# Interface mutations in a minibinder designed against ribonuclease VapC

The starting design is a helical minibinder of 73 residues that lays its first helix across a loop-rich surface of the bacterial ribonuclease VapC. All structures and binding effects described here are computed, and none has been measured.

Target sequence: MGTLILPPSGQVYVDSNAVIYAIERIEPYRTLLEPLWQAAHDGGIAIITSELTWLETLTKPIRDQNPQLEALFRDFLSAQEVTLIPATLPIWEQAAHLRGLGLKTPDALHAATALAQQCALFITNDPIFHRVPNLPVVVLADMLHTPA

Starting binder sequence: SREYKEKKREIFREAIVIQSQHRNSKNGKEIYAIVQQILEILKSMPSQSPEERKESFAEIKSLLEILRKLAAQ

Near the middle of helix 1, binder Phe12 rests against target Ile5, Leu6, Pro7, Pro8, Ala120 and Leu121, while binder Arg13 hydrogen-bonds to the backbone of target Cys119 and Asn134. On one side of this pair, binder Lys8 and Arg9 meet target Pro8 and Ala120, respectively. On the other, binder Ile16 and Val17 cover target Pro136, and binder Ser20, Gln21 and Arg23 gather around target His130. Helix 2 contributes Leu39, which touches target Ile5.

Each candidate is compared with the parent sequence, meaning the best design at that point. All mutations are in the binder.

## Helix 1 and the target loops

The first candidate, p.Arg9Gly, removes a side chain that lies against target Ala120. In the computational screen, it is predicted to weaken binding and is not retained. Gly9 only grazes target Pro8. The lost contact may account for the result, as may glycine's flexibility, which tends to destabilize helices.

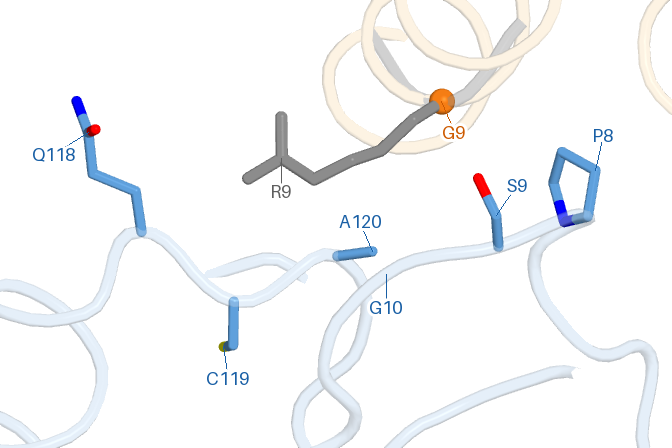
Binder p.Arg9Gly, with the old side chain in gray, the new residue in orange, and target Pro8, Ser9, Gly10, Gln118, Cys119 and Ala120 in blue. Each close-up shows one of several predicted models, with close polar atoms joined by dashes; the text goes by what most predictions agree on, which may be fewer bonds.

Mutation p.Lys8Ala shortens a residue that leans on target Pro8. Predicted binding improves, and this candidate becomes the parent sequence. Ala8 makes only marginal contact with Pro8, and binder Phe12 loses its contact with target Ala120, so the contacts do not explain the gain. Alanine's strong preference for helices is one possible contribution.

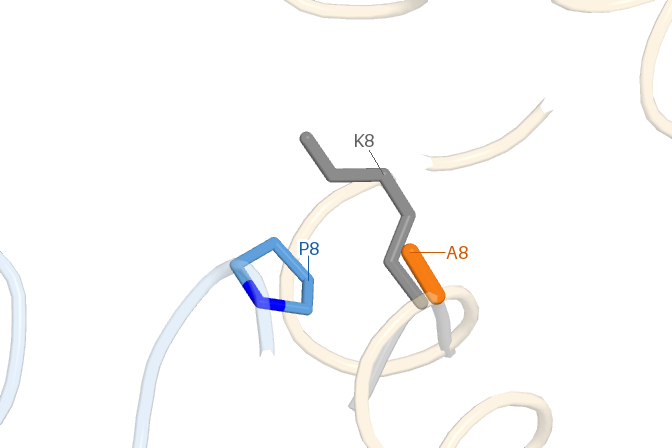
Binder p.Lys8Ala beside target Pro8.

Candidate p.Phe12Met/p.Val17Asp replaces both the ring that spans target Ile5 through Pro8 and Leu121, and the valine that sits on target Asn134, Leu135 and Pro136. For this mutant, modelled target binding is greatly diminished, and the parent stands. The binder can no longer be placed reliably on the target. Losing the broad aromatic surface and pressing a charge against a largely nonpolar patch are both plausible causes, which this candidate cannot separate.

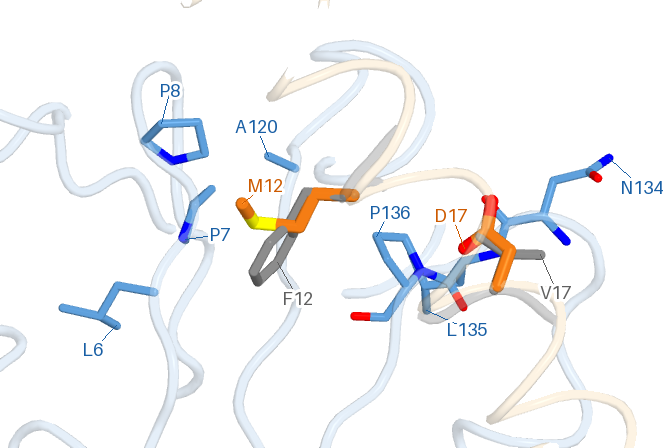
Binder p.Phe12Met/p.Val17Asp laid onto the parent's pose, with target Leu6, Pro7, Pro8, Ala120, Asn134, Leu135 and Pro136.

At the end of helix 1, p.Gln21Leu exchanges an amide that hydrogen-bonds to the backbone of target His130 and Val132 for a hydrocarbon. The mutation is predicted to weaken binding and is set aside. Leu21 has no lasting contact with the target. Its side chain cannot form hydrogen bonds, and it apparently finds no packing to compensate.

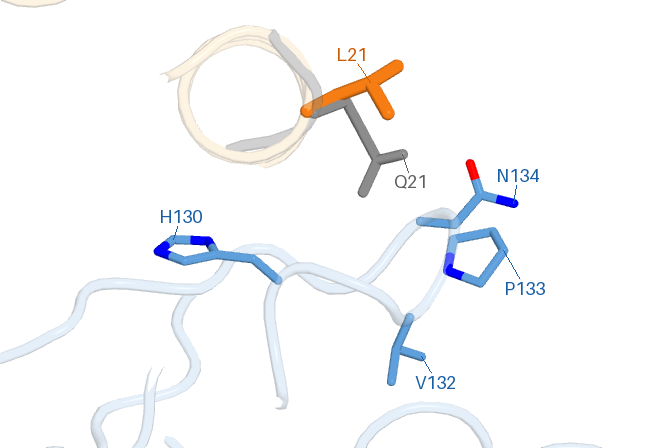
Binder p.Gln21Leu with target His130, Val132, Pro133 and Asn134.

In p.Arg9Leu/p.Val17His, the outgoing arginine touches target Ser9 and Ala120 in the current parent, and the valine covers target Asn134 through Pro136. Computed binding worsens sharply, and neither mutation is kept. No dependable bound arrangement emerges. The larger, more polar histidine may fit poorly where valine sat, although the change at position 9 could also contribute.

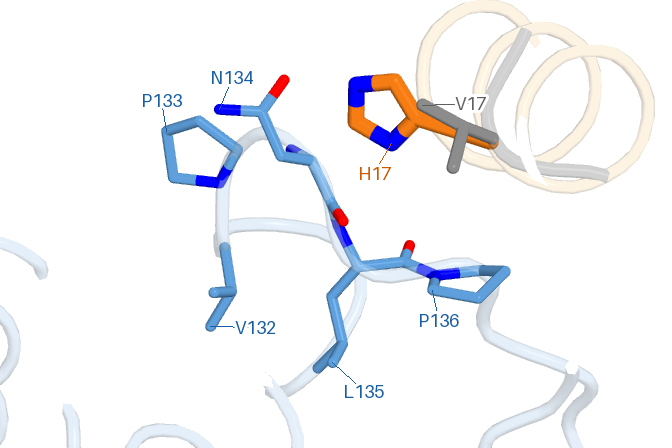
The binder's p.Val17His mutation with target Val132 through Pro136.

Mutation p.Arg9Phe puts an aromatic ring in place of the same arginine, next to target Ser9 and Ala120. The mutant's predicted target binding is diminished, so the parent is unchanged. Phe9 contacts target Gly10 and Ala120, binder Phe12 regains target Ala120, and binder Ile16 reaches target Leu121. These added contacts do not explain the decline, though a large nonpolar ring may be ill suited to this partly polar edge of the site.

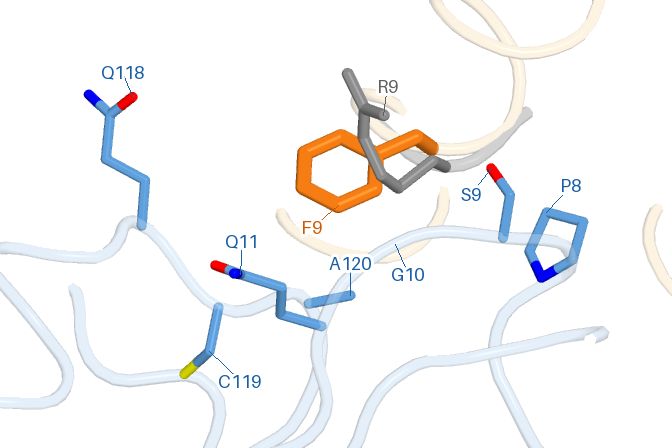
Binder p.Arg9Phe with target Pro8 through Gln11 and Gln118 through Ala120.

## Target Ile5 and the centre of the interface

On helix 2, p.Leu39Lys introduces a positive charge where leucine meets target Ile5. The screen predicts weaker binding, and Leu39 stays. Lys39 still lies against Ile5, so the cost probably comes from its chemistry: a flexible, charged side chain is generally a poorer partner for isoleucine.

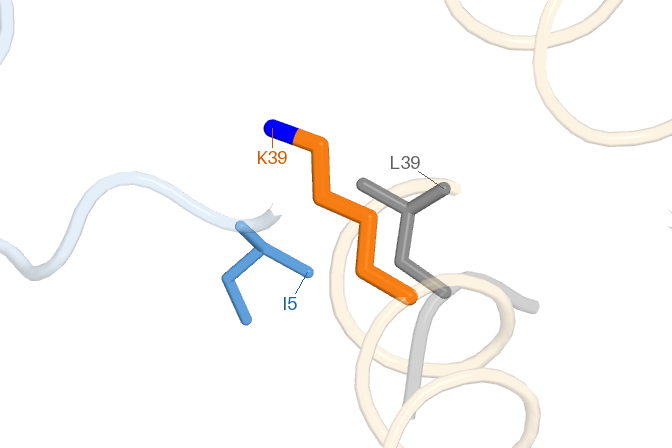
Binder p.Leu39Lys beside target Ile5.

Candidate p.Arg13Leu/p.Val17Glu alters two residues one helical turn apart. Arg13 bonds to the backbone of target Cys119 and Asn134 and rests on target Ala120 and Pro136, while Val17 covers target Asn134 through Pro136. Modelled binding worsens greatly, and the candidate is dropped. Its position on the target is too uncertain to assign contacts. Leucine cannot supply arginine's hydrogen bonds, and glutamate would be costly to bury, so either or both may be responsible.

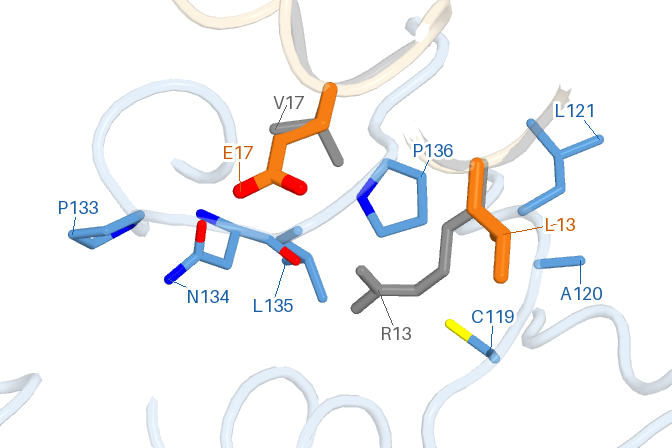
Binder p.Arg13Leu/p.Val17Glu laid onto the parent's pose, with target Cys119 through Leu121 and Pro133 through Pro136.

Candidate p.Arg9Thr/p.Phe12Tyr changes the arginine beside target Ser9 and Ala120 together with the ring over target Ile5 through Pro8 and Leu121. This mutant shows enhanced predicted binding and becomes the parent sequence, with Ala8 carried along. Thr9 hydrogen-bonds to both the backbone and the side chain of target Ser9. Tyr12 keeps the ring's contacts, adds target Ala120 and hydrogen-bonds to the backbone of target Ile5. The two hydroxyl groups plausibly satisfy polar groups on the target loop without sacrificing aromatic packing, but neither mutation is tested alone, so the credit belongs to the pair.

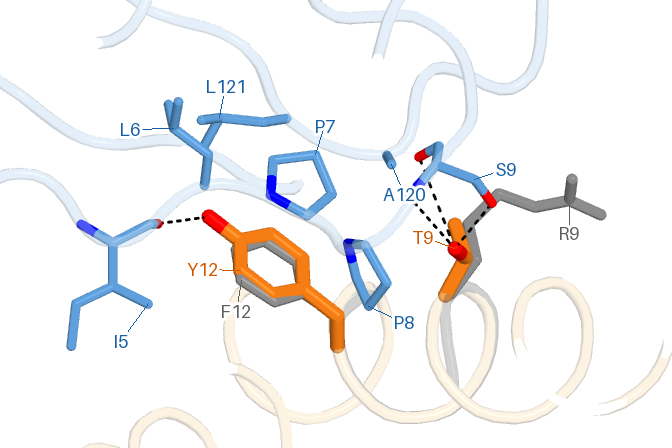
Binder p.Arg9Thr/p.Phe12Tyr with target Ile5 through Ser9, Ala120 and Leu121.

## The periphery and target His130

Mutation p.Pro50Asp affects a helix 3 residue that has no persistent contact with the target. It is predicted to leave binding essentially unchanged and is not adopted. Asp50 also stays clear of the target, which probably explains the lack of effect.

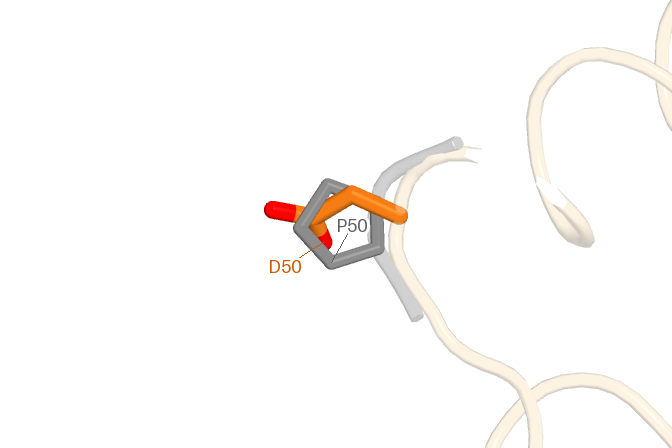
Binder p.Pro50Asp, with no target residue near enough to be drawn.

In p.Ser20Asn/p.Gln21Asn, the outgoing serine hydrogen-bonds to target His130, whereas the glutamine in this parent only brushes target Pro133 and Asn134. Expected binding worsens, and the parent is retained. Asn20 lies against His130 and bonds to both its backbone and its side chain, while Asn21 makes no stable contact. The shorter reach at position 21 or the cost of stripping water from Asn20 might matter, but the contacts offer no clear explanation.

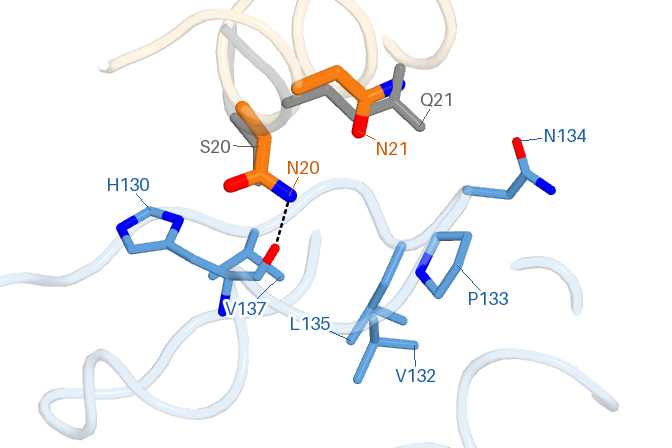
Binder p.Ser20Asn/p.Gln21Asn with target His130, Val132 through Leu135, and Val137.

## The surface around target Pro136

Candidate p.Lys7Arg/p.Val17Ile makes conservative changes to a lysine with no regular target partner and to the valine, which now touches target Asn134 and Pro136. Modelled target binding is preserved, and the parent stays in place. Arg7 remains unengaged and Ile17 meets the same target residues as valine, suggesting that its extra carbon is accommodated without benefit.

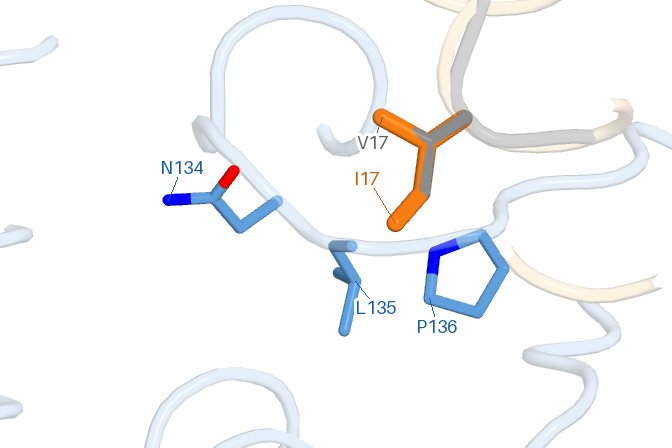
The p.Val17Ile mutation of binder p.Lys7Arg/p.Val17Ile, with target Asn134, Leu135 and Pro136.

Candidate p.Val17Ile/p.Leu39Gln pairs the same change over target Asn134 and Pro136 with replacement of the leucine on target Ile5. The screen predicts about the same binding, and neither mutation is carried forward. Ile17 adds target Leu135 and Gln39 keeps target Ile5, while binder Ala8 and Tyr12 lose touch with target Pro8 and Ala120, respectively. Position 39 may tolerate a neutral polar residue better than a positive one, although lysine was tested in a different parent.

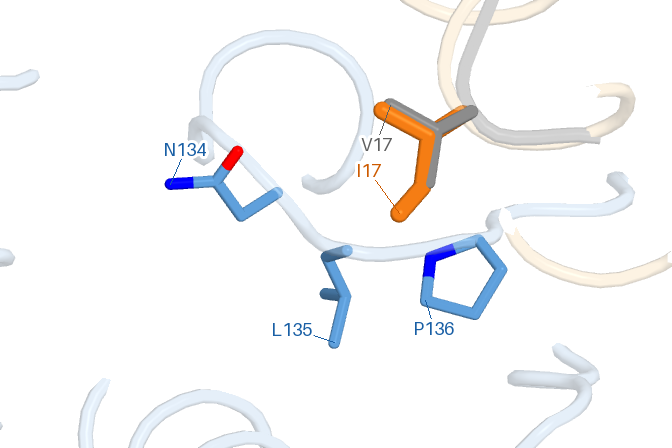
The p.Val17Ile mutation of binder p.Val17Ile/p.Leu39Gln, with target Asn134, Leu135 and Pro136.

On its own, p.Val17Ile isolates the change to the valine on target Asn134 and Pro136. Predicted binding holds, and Val17 is kept. Ile17 makes the same contacts, so these two branched, nonpolar residues appear interchangeable. This also suggests that Arg7 and Gln39 are each close to neutral in the preceding candidates.

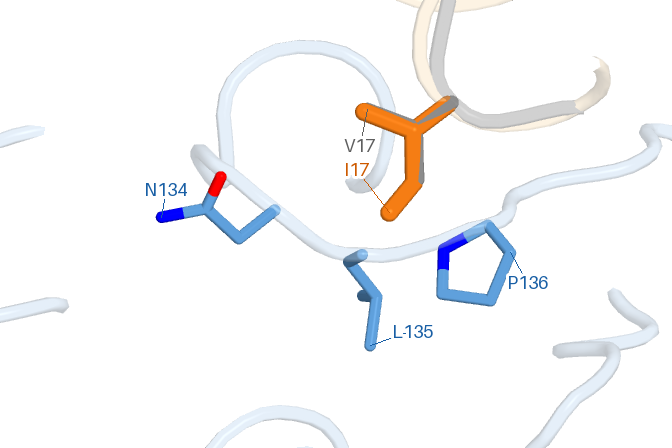
Binder p.Val17Ile with target Asn134, Leu135 and Pro136.

Mutation p.Arg13Glu reverses the charge of the residue that bonds to the backbone of target Cys119 and Asn134 and lies across target Ala120 and Pro136. The mutant's computed binding is diminished, and Arg13 remains. Glu13 keeps the packing but loses the hydrogen bonds, and binder Tyr12 loses target Ala120. Arginine probably donates hydrogen bonds to backbone carbonyls here, which a charged carboxylate cannot do.

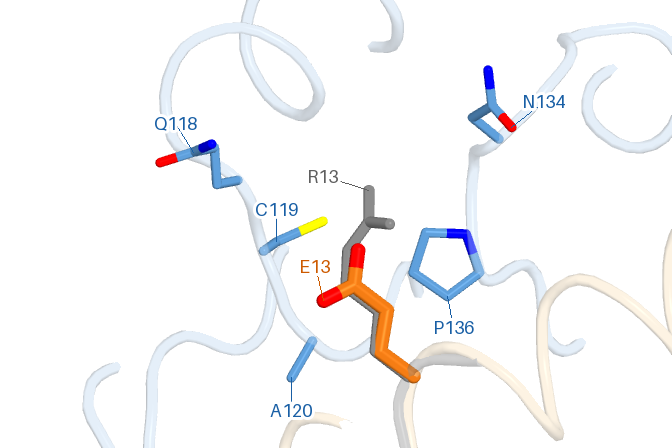
Binder p.Arg13Glu with target Gln118, Cys119, Ala120, Asn134 and Pro136.

Mutation p.Ile16Met substitutes a longer, unbranched side chain for the isoleucine against target Pro136. It is predicted to leave binding about unchanged and is not taken up. Met16 also touches Pro136, suggesting that this contact accepts more than one nonpolar shape.

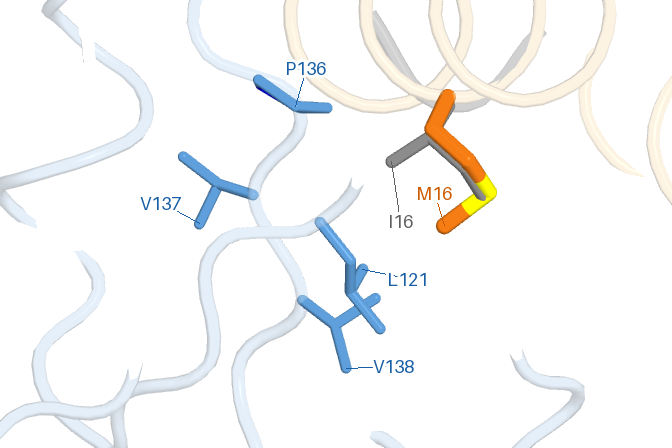
Binder p.Ile16Met with target Leu121, Pro136, Val137 and Val138.

## The whole interface

The best design overall is p.Lys8Ala/p.Arg9Thr/p.Phe12Tyr, which is predicted to bind better than the starting design.

Final binder sequence: SREYKEKATEIYREAIVIQSQHRNSKNGKEIYAIVQQILEILKSMPSQSPEERKESFAEIKSLLEILRKLAAQ

Its interface is modelled with confidence. Binder Lys5 joins Thr9 at target Ser9, touching it and forming a hydrogen bond through its own backbone. Binder Glu40 and Lys43 join Leu39 around target Ile5, and binder Ser20 and Arg23 remain at target His130.

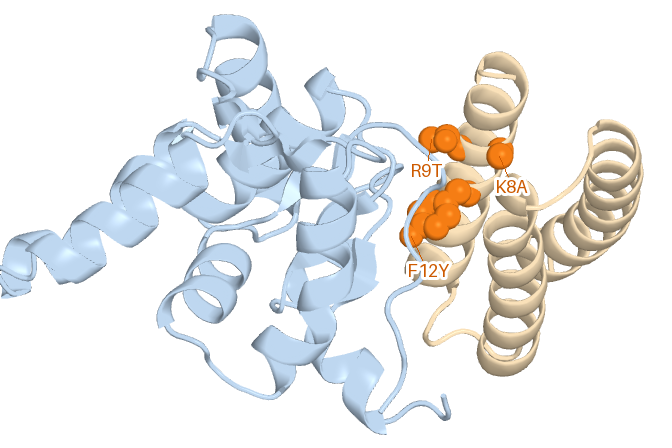
The final complex, with the target in pale blue, the binder in pale orange and the side chains that differ from the start as orange spheres.

The predictions favor a binder helix that combines nonpolar packing with hydrogen bonds to the target's loop backbone. At its centre are an aromatic residue at position 12, covering target Ile5 through Pro8, and arginine at position 13, bridging target Cys119 and Asn134. Tyrosine at 12 with threonine at 9 is the preferred pairing, and alanine is favored over lysine at 8. Over target Pro136, nonpolar residues of moderate size serve about equally well: isoleucine or methionine at binder position 16, and valine or isoleucine at 17. At the edges, the predictions support keeping binder Ser20 and Gln21, with leucine or glutamine at 39.

They disfavor glycine or phenylalanine at binder position 9, glutamate at 13, leucine at 21, paired asparagines at 20 and 21, and lysine at 39. Charged or polar residues at 17 also appear best avoided, since every candidate with a large predicted loss carries aspartate, histidine or glutamate there, although always alongside a second mutation.